Target, the WH1 domain of human actin nucleation-promoting factor WASL: LGKKCVTMSSAVVQLYAADRNCMWSKKCSGVACLVKDNPQRSYFLRIFDIKDGKLLWEQELYNNFVYNSPRGYFHTFAGDTCQVALNFANEEEAKKFRKAVTDLLGRR

Starting nanobody: QLQLVESGGGLVQAGGSLRLSCTASGSAIAMGWFRQGPGKEREFVAYILVEGGSTYYADSVKGRFTISRDNAKNTLYLQMNSLKSEDTAVYYCAALPENVDEGLVWGKGTRVTVSS

Folding the sequences together gives this model.
Amino acid sequence: LGKKCVTMSSAVVQLYAADRNCMWSKKCSGVACLVKDNPQRSYFLRIFDIKDGKLLWEQELYNNFVYNSPRGYFHTFAGDTCQVALNFANEEEAKKFRKAVTDLLGRR
Amino acid sequence: QLQLVESGGGLVQAGGSLRLSCTASGSAIAMGWFRQGPGKEREFVAYILVEGGSTYYADSVKGRFTISRDNAKNTLYLQMNSLKSEDTAVYYCAALPENVDEGLVWGKGTRVTVSS
Repeated sequence: LGKKCVTMSSAVVQLYAADRNCMWSKKCSGVACLVKDNPQRSYFLRIFDIKDGKLLWEQELYNNFVYNSPRGYFHTFAGDTCQVALNFANEEEAKKFRKAVTDLLGRR
Repeated sequence: QLQLVESGGGLVQAGGSLRLSCTASGSAIAMGWFRQGPGKEREFVAYILVEGGSTYYADSVKGRFTISRDNAKNTLYLQMNSLKSEDTAVYYCAALPENVDEGLVWGKGTRVTVSS
């Protein structure tokens, strides 16, 4: 059988979501992965828990998705319900992850 | 299927050092060490991202343990220094494979006993 999901890039992050007062609230931390999901024929950002490998959060890269990088270590985008931010533990990882996402968005 | 084989466990006196190894049969995006002491739940020890090499440690081991990887040998290491009796545990290698929908893959574990 072929691969069902393929990880294209990964980094360790803290996930923040904007609350109703436009303040960042930490939701989880883990390994963020840019994933090609072959069964769904789509791409996702997924965060997996270091402790048990369970999926903590996901976001489909919908049409017209925009990935913002106001800081090298802090990237933001519009999630399904609110603005979301990835706070990277390592700026080199952040740079590689951003390139992987933006290259993908540019190709489609 | 990704497989992990640990080695390097043993008996060591408090204050001593020990180096654990874990060889992986395939690709992973992240690898780490977890441990389970007698009568305790499994706990995180240290973690490394394969790409980039970023490392993360539990507070209880910071400054004493060092996680590293040899990319050519596809081998994960844990250097344990200044060992304490509370470090006694079965140490498990774990990996998040590239096909992340499979979840974490675990090794069989290697026993470390720290005697006083």

The site lies mostly on the target's strands, taking in Cys5 through Val12, Val31, Cys33, Arg46 and Phe48. Loops add Lys4, Ile50 through Gly53, Leu55 and Asn90, while Glu93 and Lys96 sit on a helix. Numbering is sequential along each chain and follows no antibody scheme.

All structures and outcomes here are computed predictions, with no experiment behind them. Each round alters the template, the best design so far. That is initially the starting nanobody, which has no reliable placement on the target.

## Round 1: V100D

V100D puts an acid in place of the binder's Val100, which has no assignable contacts yet. The variant scores level with the template and is not kept. It also lacks a dependable pose, so there is no interface chemistry to interpret.

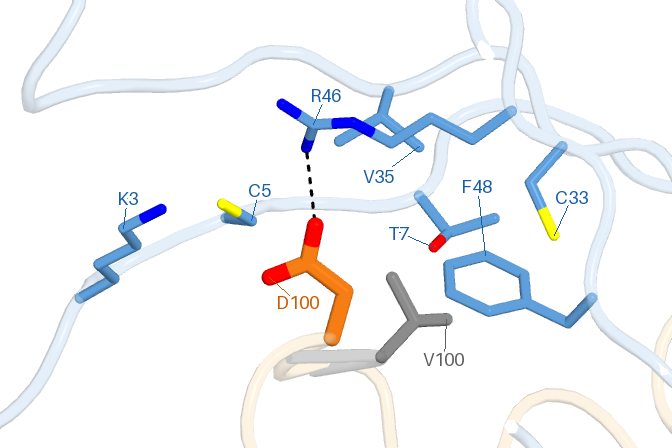
V100D is shown with target residues including Cys5, Arg46 and Phe48, with the old side chain gray, the new one orange and the target's residues blue. In every panel, a dashed line is a polar contact in that particular model; the text goes by what most predictions agree on, which may be fewer bonds.

## Round 2: N99D

N99D turns the binder's Asn99, likewise without defined partners, into an acid of similar shape. This scores above the template and replaces it. A credible pose appears, with Asp99 grazing the target's Lys4 and Cys5. Attraction to the lysine may help, although such light contact is thin evidence.

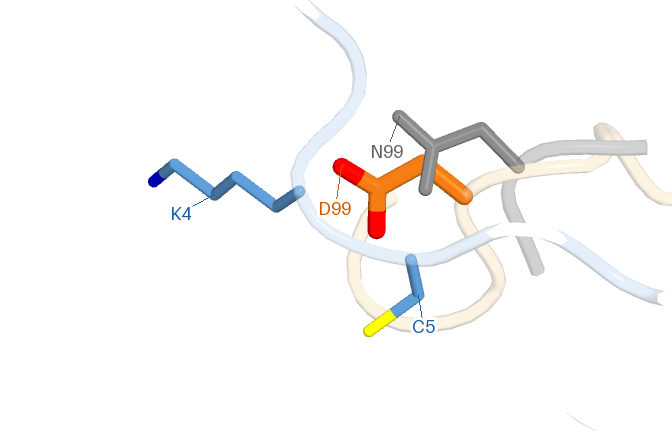
N99D is shown beside the target's Lys4 and Cys5.

## Round 3: L49F, V100F, L104Y

Three binder side chains become aromatic. Leu49 rests against the target's Ala11 and Glu93, Val100 against Phe48, and Leu104 against Asp52 and Gly53. The combination scores far below the template. The pose becomes uncertain, perhaps because the rings are too bulky, but no single change can be blamed.

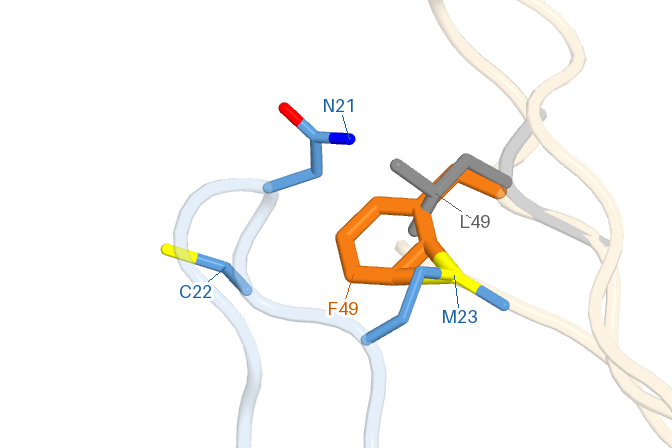
L49F is shown with the target's Asn21, Cys22 and Met23, with the old binder laid onto the new pose.

## Round 4: L49N

L49N gives the binder a polar amide where leucine meets the target's Ala11 and Glu93. The result falls below the template. No reliable pose remains, which suggests that this spot suits an aliphatic side chain. An amide is costly to bury without hydrogen-bond partners.

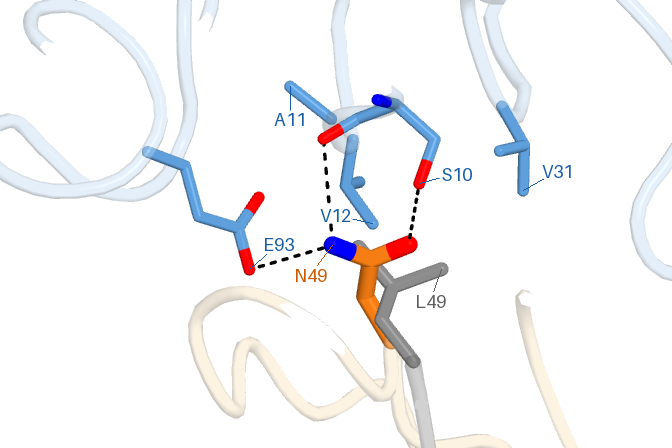
L49N is shown among the target's Ala11, Val12, Val31 and Glu93.

## Round 5: S54T

The binder's Ser54 hydrogen-bonds to the target's Glu93, and S54T keeps the hydroxyl while adding a methyl group. It scores below the template. The nanobody loses its settled placement, so the branch may be awkward in this sequence context, though no contacts show why.

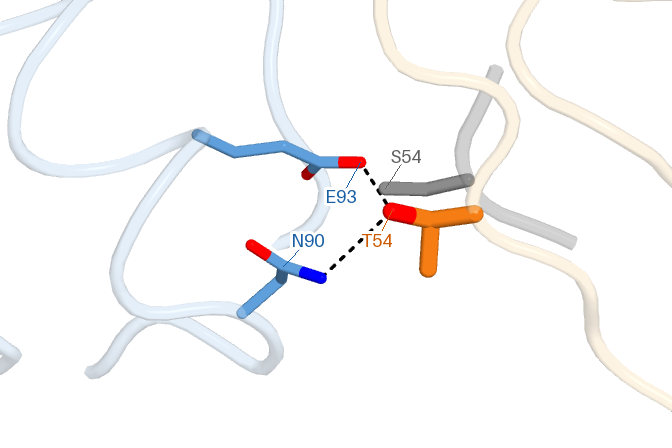
S54T is shown near the target's Asn90 and Glu93.

## Round 6: E98L

E98L makes the binder's Glu98, whose backbone hydrogen-bonds to the target's Thr7, hydrophobic. The design lands far below the template and cannot be placed with confidence. Leucine could make the same backbone bond, so the likelier problem is a greasy side chain where a polar one is preferred.

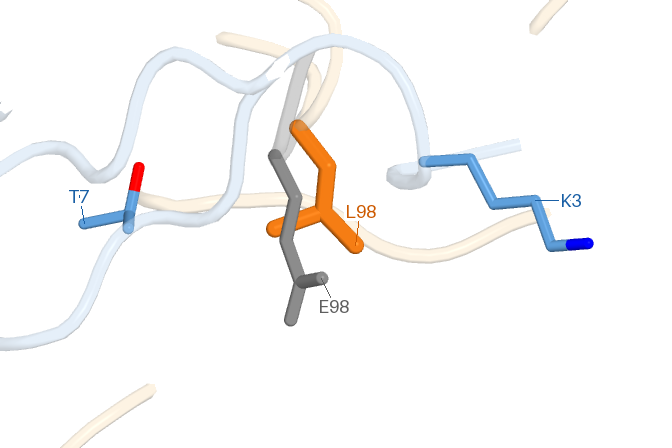
E98L is shown with the target's Lys3 and Thr7.

## Round 7: S54T, V100P, D101L

S54T returns alongside V100P and D101L. In the template, Ser54 bonds to the target's Glu93, Val100 leans on Phe48, and Asp101 only brushes Cys5. Together they score far above the template, and all are carried forward.

Pro100 and Leu101 both lie against the target's Phe48. Thr54 keeps the Glu93 bond, adds a backbone bond to it and reaches Val12. The binder's Ile29, Ala30 and Tyr56 also meet the target's Cys33, Ile50 and Lys51, respectively. Better nonpolar cover for Phe48 and a loop stiffened by proline are plausible causes. Since S54T alone did harm, the gain probably depends on the other changes or on the combination.

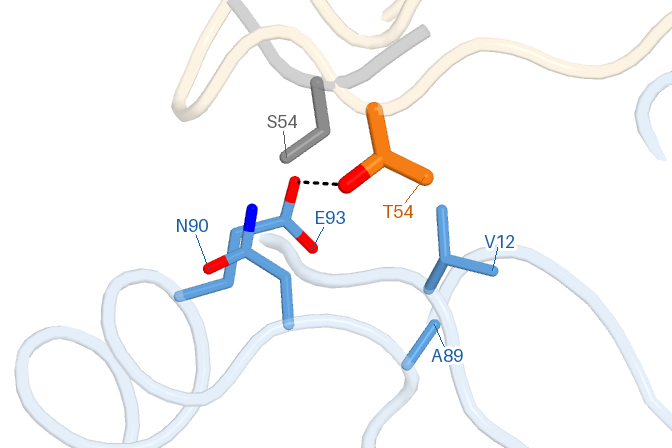
S54T is shown with the target's Val12, Ala89, Asn90 and Glu93.

## Round 8: G52S, E98Q

G52S adds a hydroxyl where the binder's glycine skims the target's Asn90 and Glu93. E98Q neutralizes a residue held to the target's Thr7 through its backbone. The pair scores slightly above the template and takes its place.

Ser52 nestles against Glu93 and hydrogen-bonds to it, while Gln98 preserves the backbone pairing. The binder's Tyr56 gains the target's Val12, but the Ile29 and Ala30 contacts from the previous round lapse, as does that of Phe44 with the target's Lys51. The new bond may narrowly outweigh these losses.

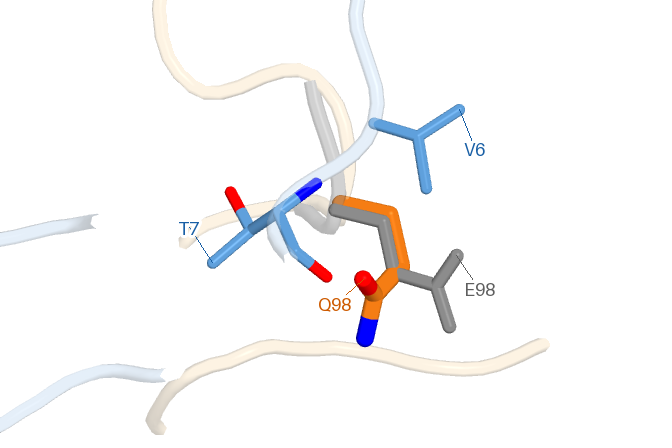
E98Q is shown alongside the target's Val6 and Thr7.

## Round 9: E102R

E102R reverses the charge of the binder's Glu102, which forms a salt bridge with the target's Lys4. This variant scores below the template. Arg102 finds no lasting partner, and the binder's Glu51 and Asp99 lose their bonds to the target backbone. A positive charge probably suits the surroundings of Lys4 poorly.

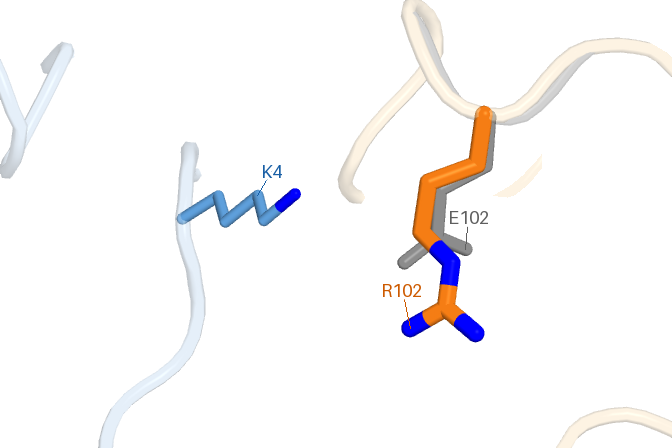
E102R is shown with the target's Lys4.

## Round 10: I29V

I29V trims a carbon from the binder's Ile29, which sits against the target's Thr7. Scoring above the template, it is adopted. Val29 still touches Thr7, while the binder's Glu51 gains a hydrogen bond to Ser9 and its Leu96 reaches Phe48. The smaller residue may let the surfaces settle closer.

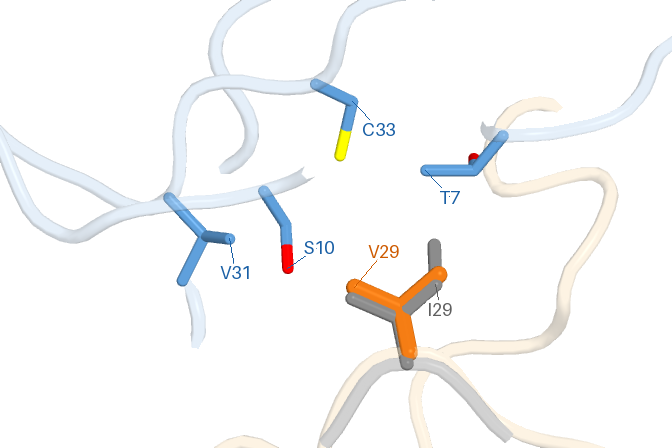
I29V is shown with the target's Thr7, Ser10, Val31 and Cys33.

## Round 11: S52Y, Y56H, Q98H

Before these changes, the binder's Ser52 bonds to the target's Glu93, Tyr56 has no stable partner, and Gln98 pairs with the backbone of Thr7. The trio comes in below the template.

Tyr52 bonds to the target's Ser9 and lies across Ser10, Glu93 and Lys96. His56 stays unengaged, and His98 keeps the pairing. The binder's Glu51 loses its bonds to Ser9 and Ser10, so the tyrosine may be displacing it, though that change is not isolated.

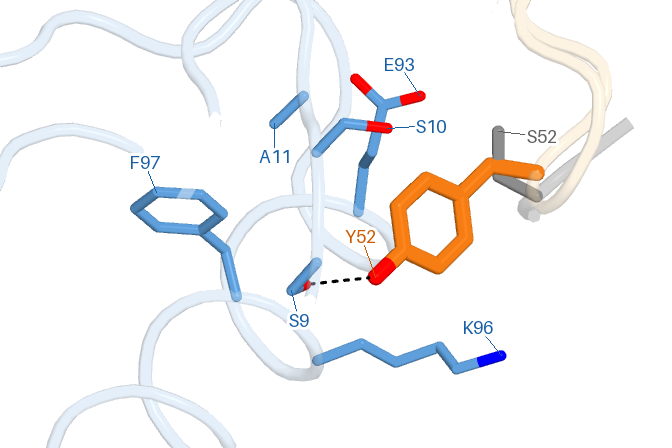
S52Y is shown among the target's Ser9, Ser10, Glu93 and Lys96.

## Round 12: T54S, D99N, L101D

Three binder positions revert to their starting residues. Thr54 bonds to the target's Glu93, Asp99 touches Lys4 and bonds to the Cys5 backbone, and Leu101 contacts Arg46, Phe48 and Leu55. The reversion scores below the template.

Ser54 bonds to Asn90 and Glu93, and Asn99 retains only packing against Cys5. Asp101 makes a salt bridge with Arg46 and stays on Phe48, but leaves Leu55. The losses at 99 and 101 could each contribute.

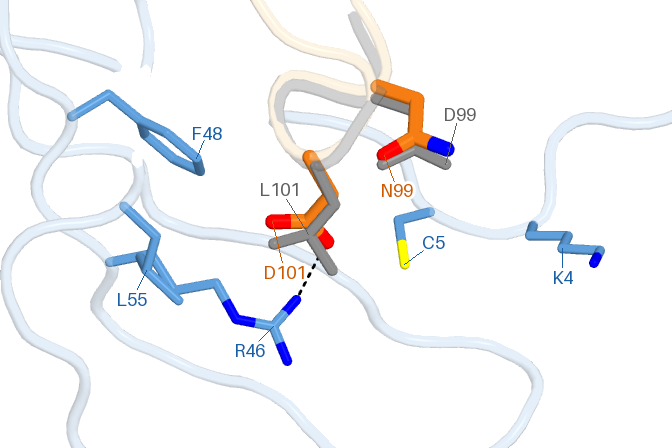
L101D and D99N are shown with the target's Lys4, Cys5, Arg46, Phe48 and Leu55.

## Round 13: L101D

L101D now acts alone on the binder leucine that covers the target's Arg46, Phe48 and Leu55. It drops the design far below the template. Asp101 again pairs with Arg46 but sits near the target's like-charged Asp37, and the binder's Leu49 loses Val12 and Val31. The salt bridge apparently cannot repay the repulsion and lost packing. The milder result in round 12 suggests that these changes do not simply add up.

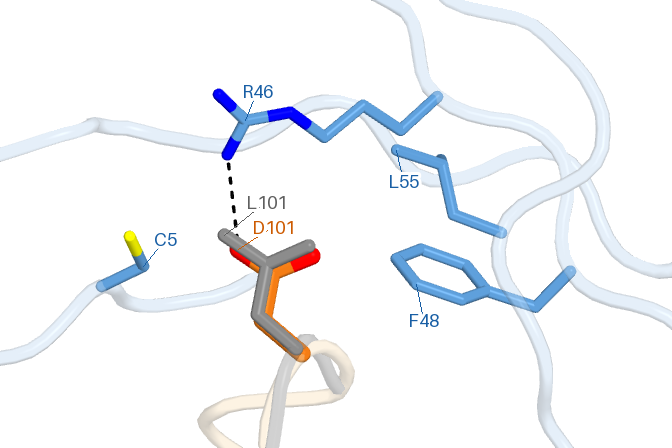
L101D is shown with the target's Cys5, Arg46, Phe48 and Leu55.

## Round 14: D99W

D99W places a large ring system where the binder's Asp99 meets the target's Lys4 and bonds to the Cys5 backbone. The score is far below the template's, and no trustworthy pose survives. Tryptophan probably crowds the spot, and its side chain cannot accept a hydrogen bond as aspartate does.

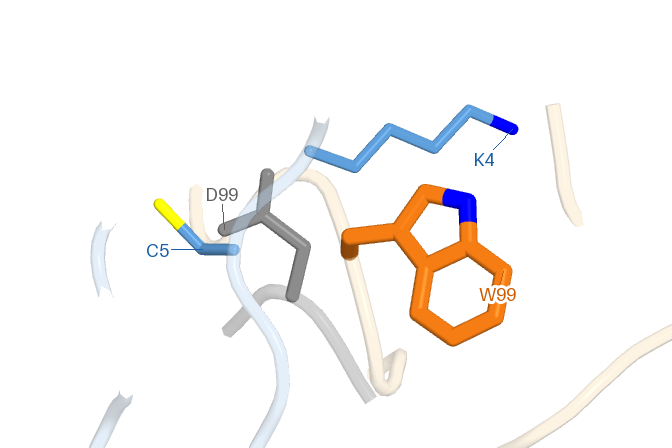
D99W is shown beside the target's Lys4 and Cys5.

## Round 15: Q98D

Q98D puts a short acid at the binder position that pairs with the target's Thr7. It scores about even with the template, so Gln98 stays. Asp98 keeps the backbone bonds and adds a salt bridge to the target's Lys3, while the binder's Leu101 loses Arg46. The bridge may bring little because water competes for both charges.

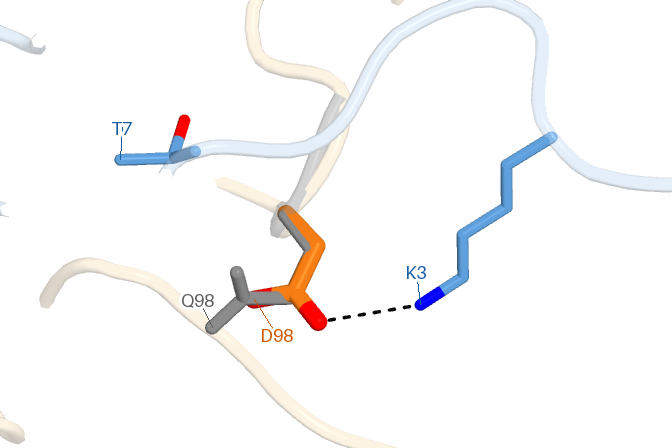
Q98D is shown with the target's Lys3 and Thr7.

## Round 16: Y47Q, Y56H

Two binder tyrosines are replaced. Tyr47 lies on the target's Val12 and Ile50, whereas Tyr56 has no persistent contact. The pair scores below the template. Gln47 holds Ile50 but not Val12, and His56 remains free. Lost cover for Val12 is the likelier cause, although Y56H is never tested alone.

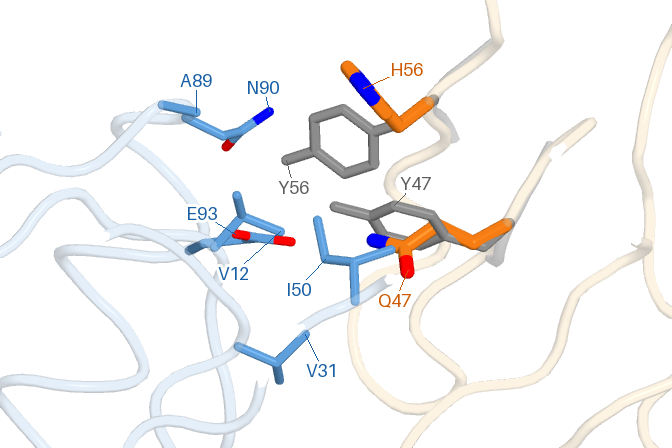
Y47Q and Y56H are shown with target residues including Val12, Val31 and Ile50.

## The resulting design

The best design comes from round 10 and scores far above the start, with a confidently predicted interface. It carries I29V, G52S, S54T, E98Q, N99D, V100P and D101L.

Its sequence: QLQLVESGGGLVQAGGSLRLSCTASGSAVAMGWFRQGPGKEREFVAYILVESGTTYYADSVKGRFTISRDNAKNTLYLQMNSLKSEDTAVYYCAALPQDPLEGLVWGKGTRVTVSS

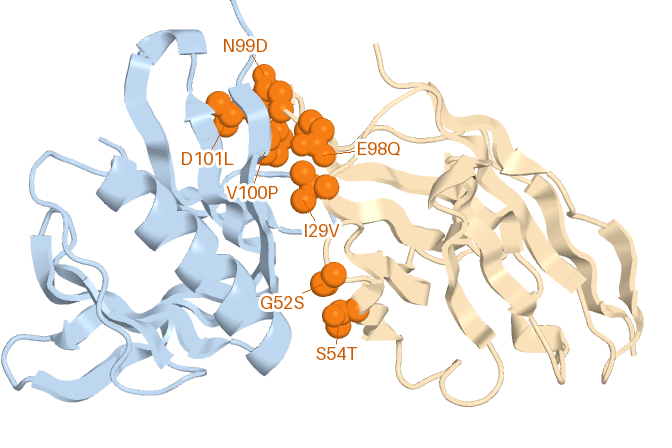
The whole final complex is shown with the target pale blue, the binder pale orange and the side chains that differ from the start as orange spheres.

## What this target wants

The predictions favor nonpolar cover for two patches. The binder's Leu96, Pro100 and Leu101 gather around the target's Phe48, while its Tyr47 and Leu49 together cover Ala11, Val12, Val31 and Ile50. At position 29, valine does better than isoleucine against the target's Thr7.

Around these patches, the models favor polar binder residues. Asp99 belongs by the target's Lys4 and Cys5, and glutamate is preferred to arginine at 102. Position 98 pairs with Thr7 through its backbone and accepts an amide or an acid. The binder's Glu51 bonds to Ser9 and Ser10, and small hydroxyl residues at 52 and 54 engage the target's Glu93.

The predictions argue against asparagine at 49, leucine at 98, tryptophan at 99 and aspartate at 101, even though the last gains a salt bridge. New aromatic rings at 49, 52, 100 and 104, and removal of the ring at 47, also look risky, though that evidence comes only from combined changes.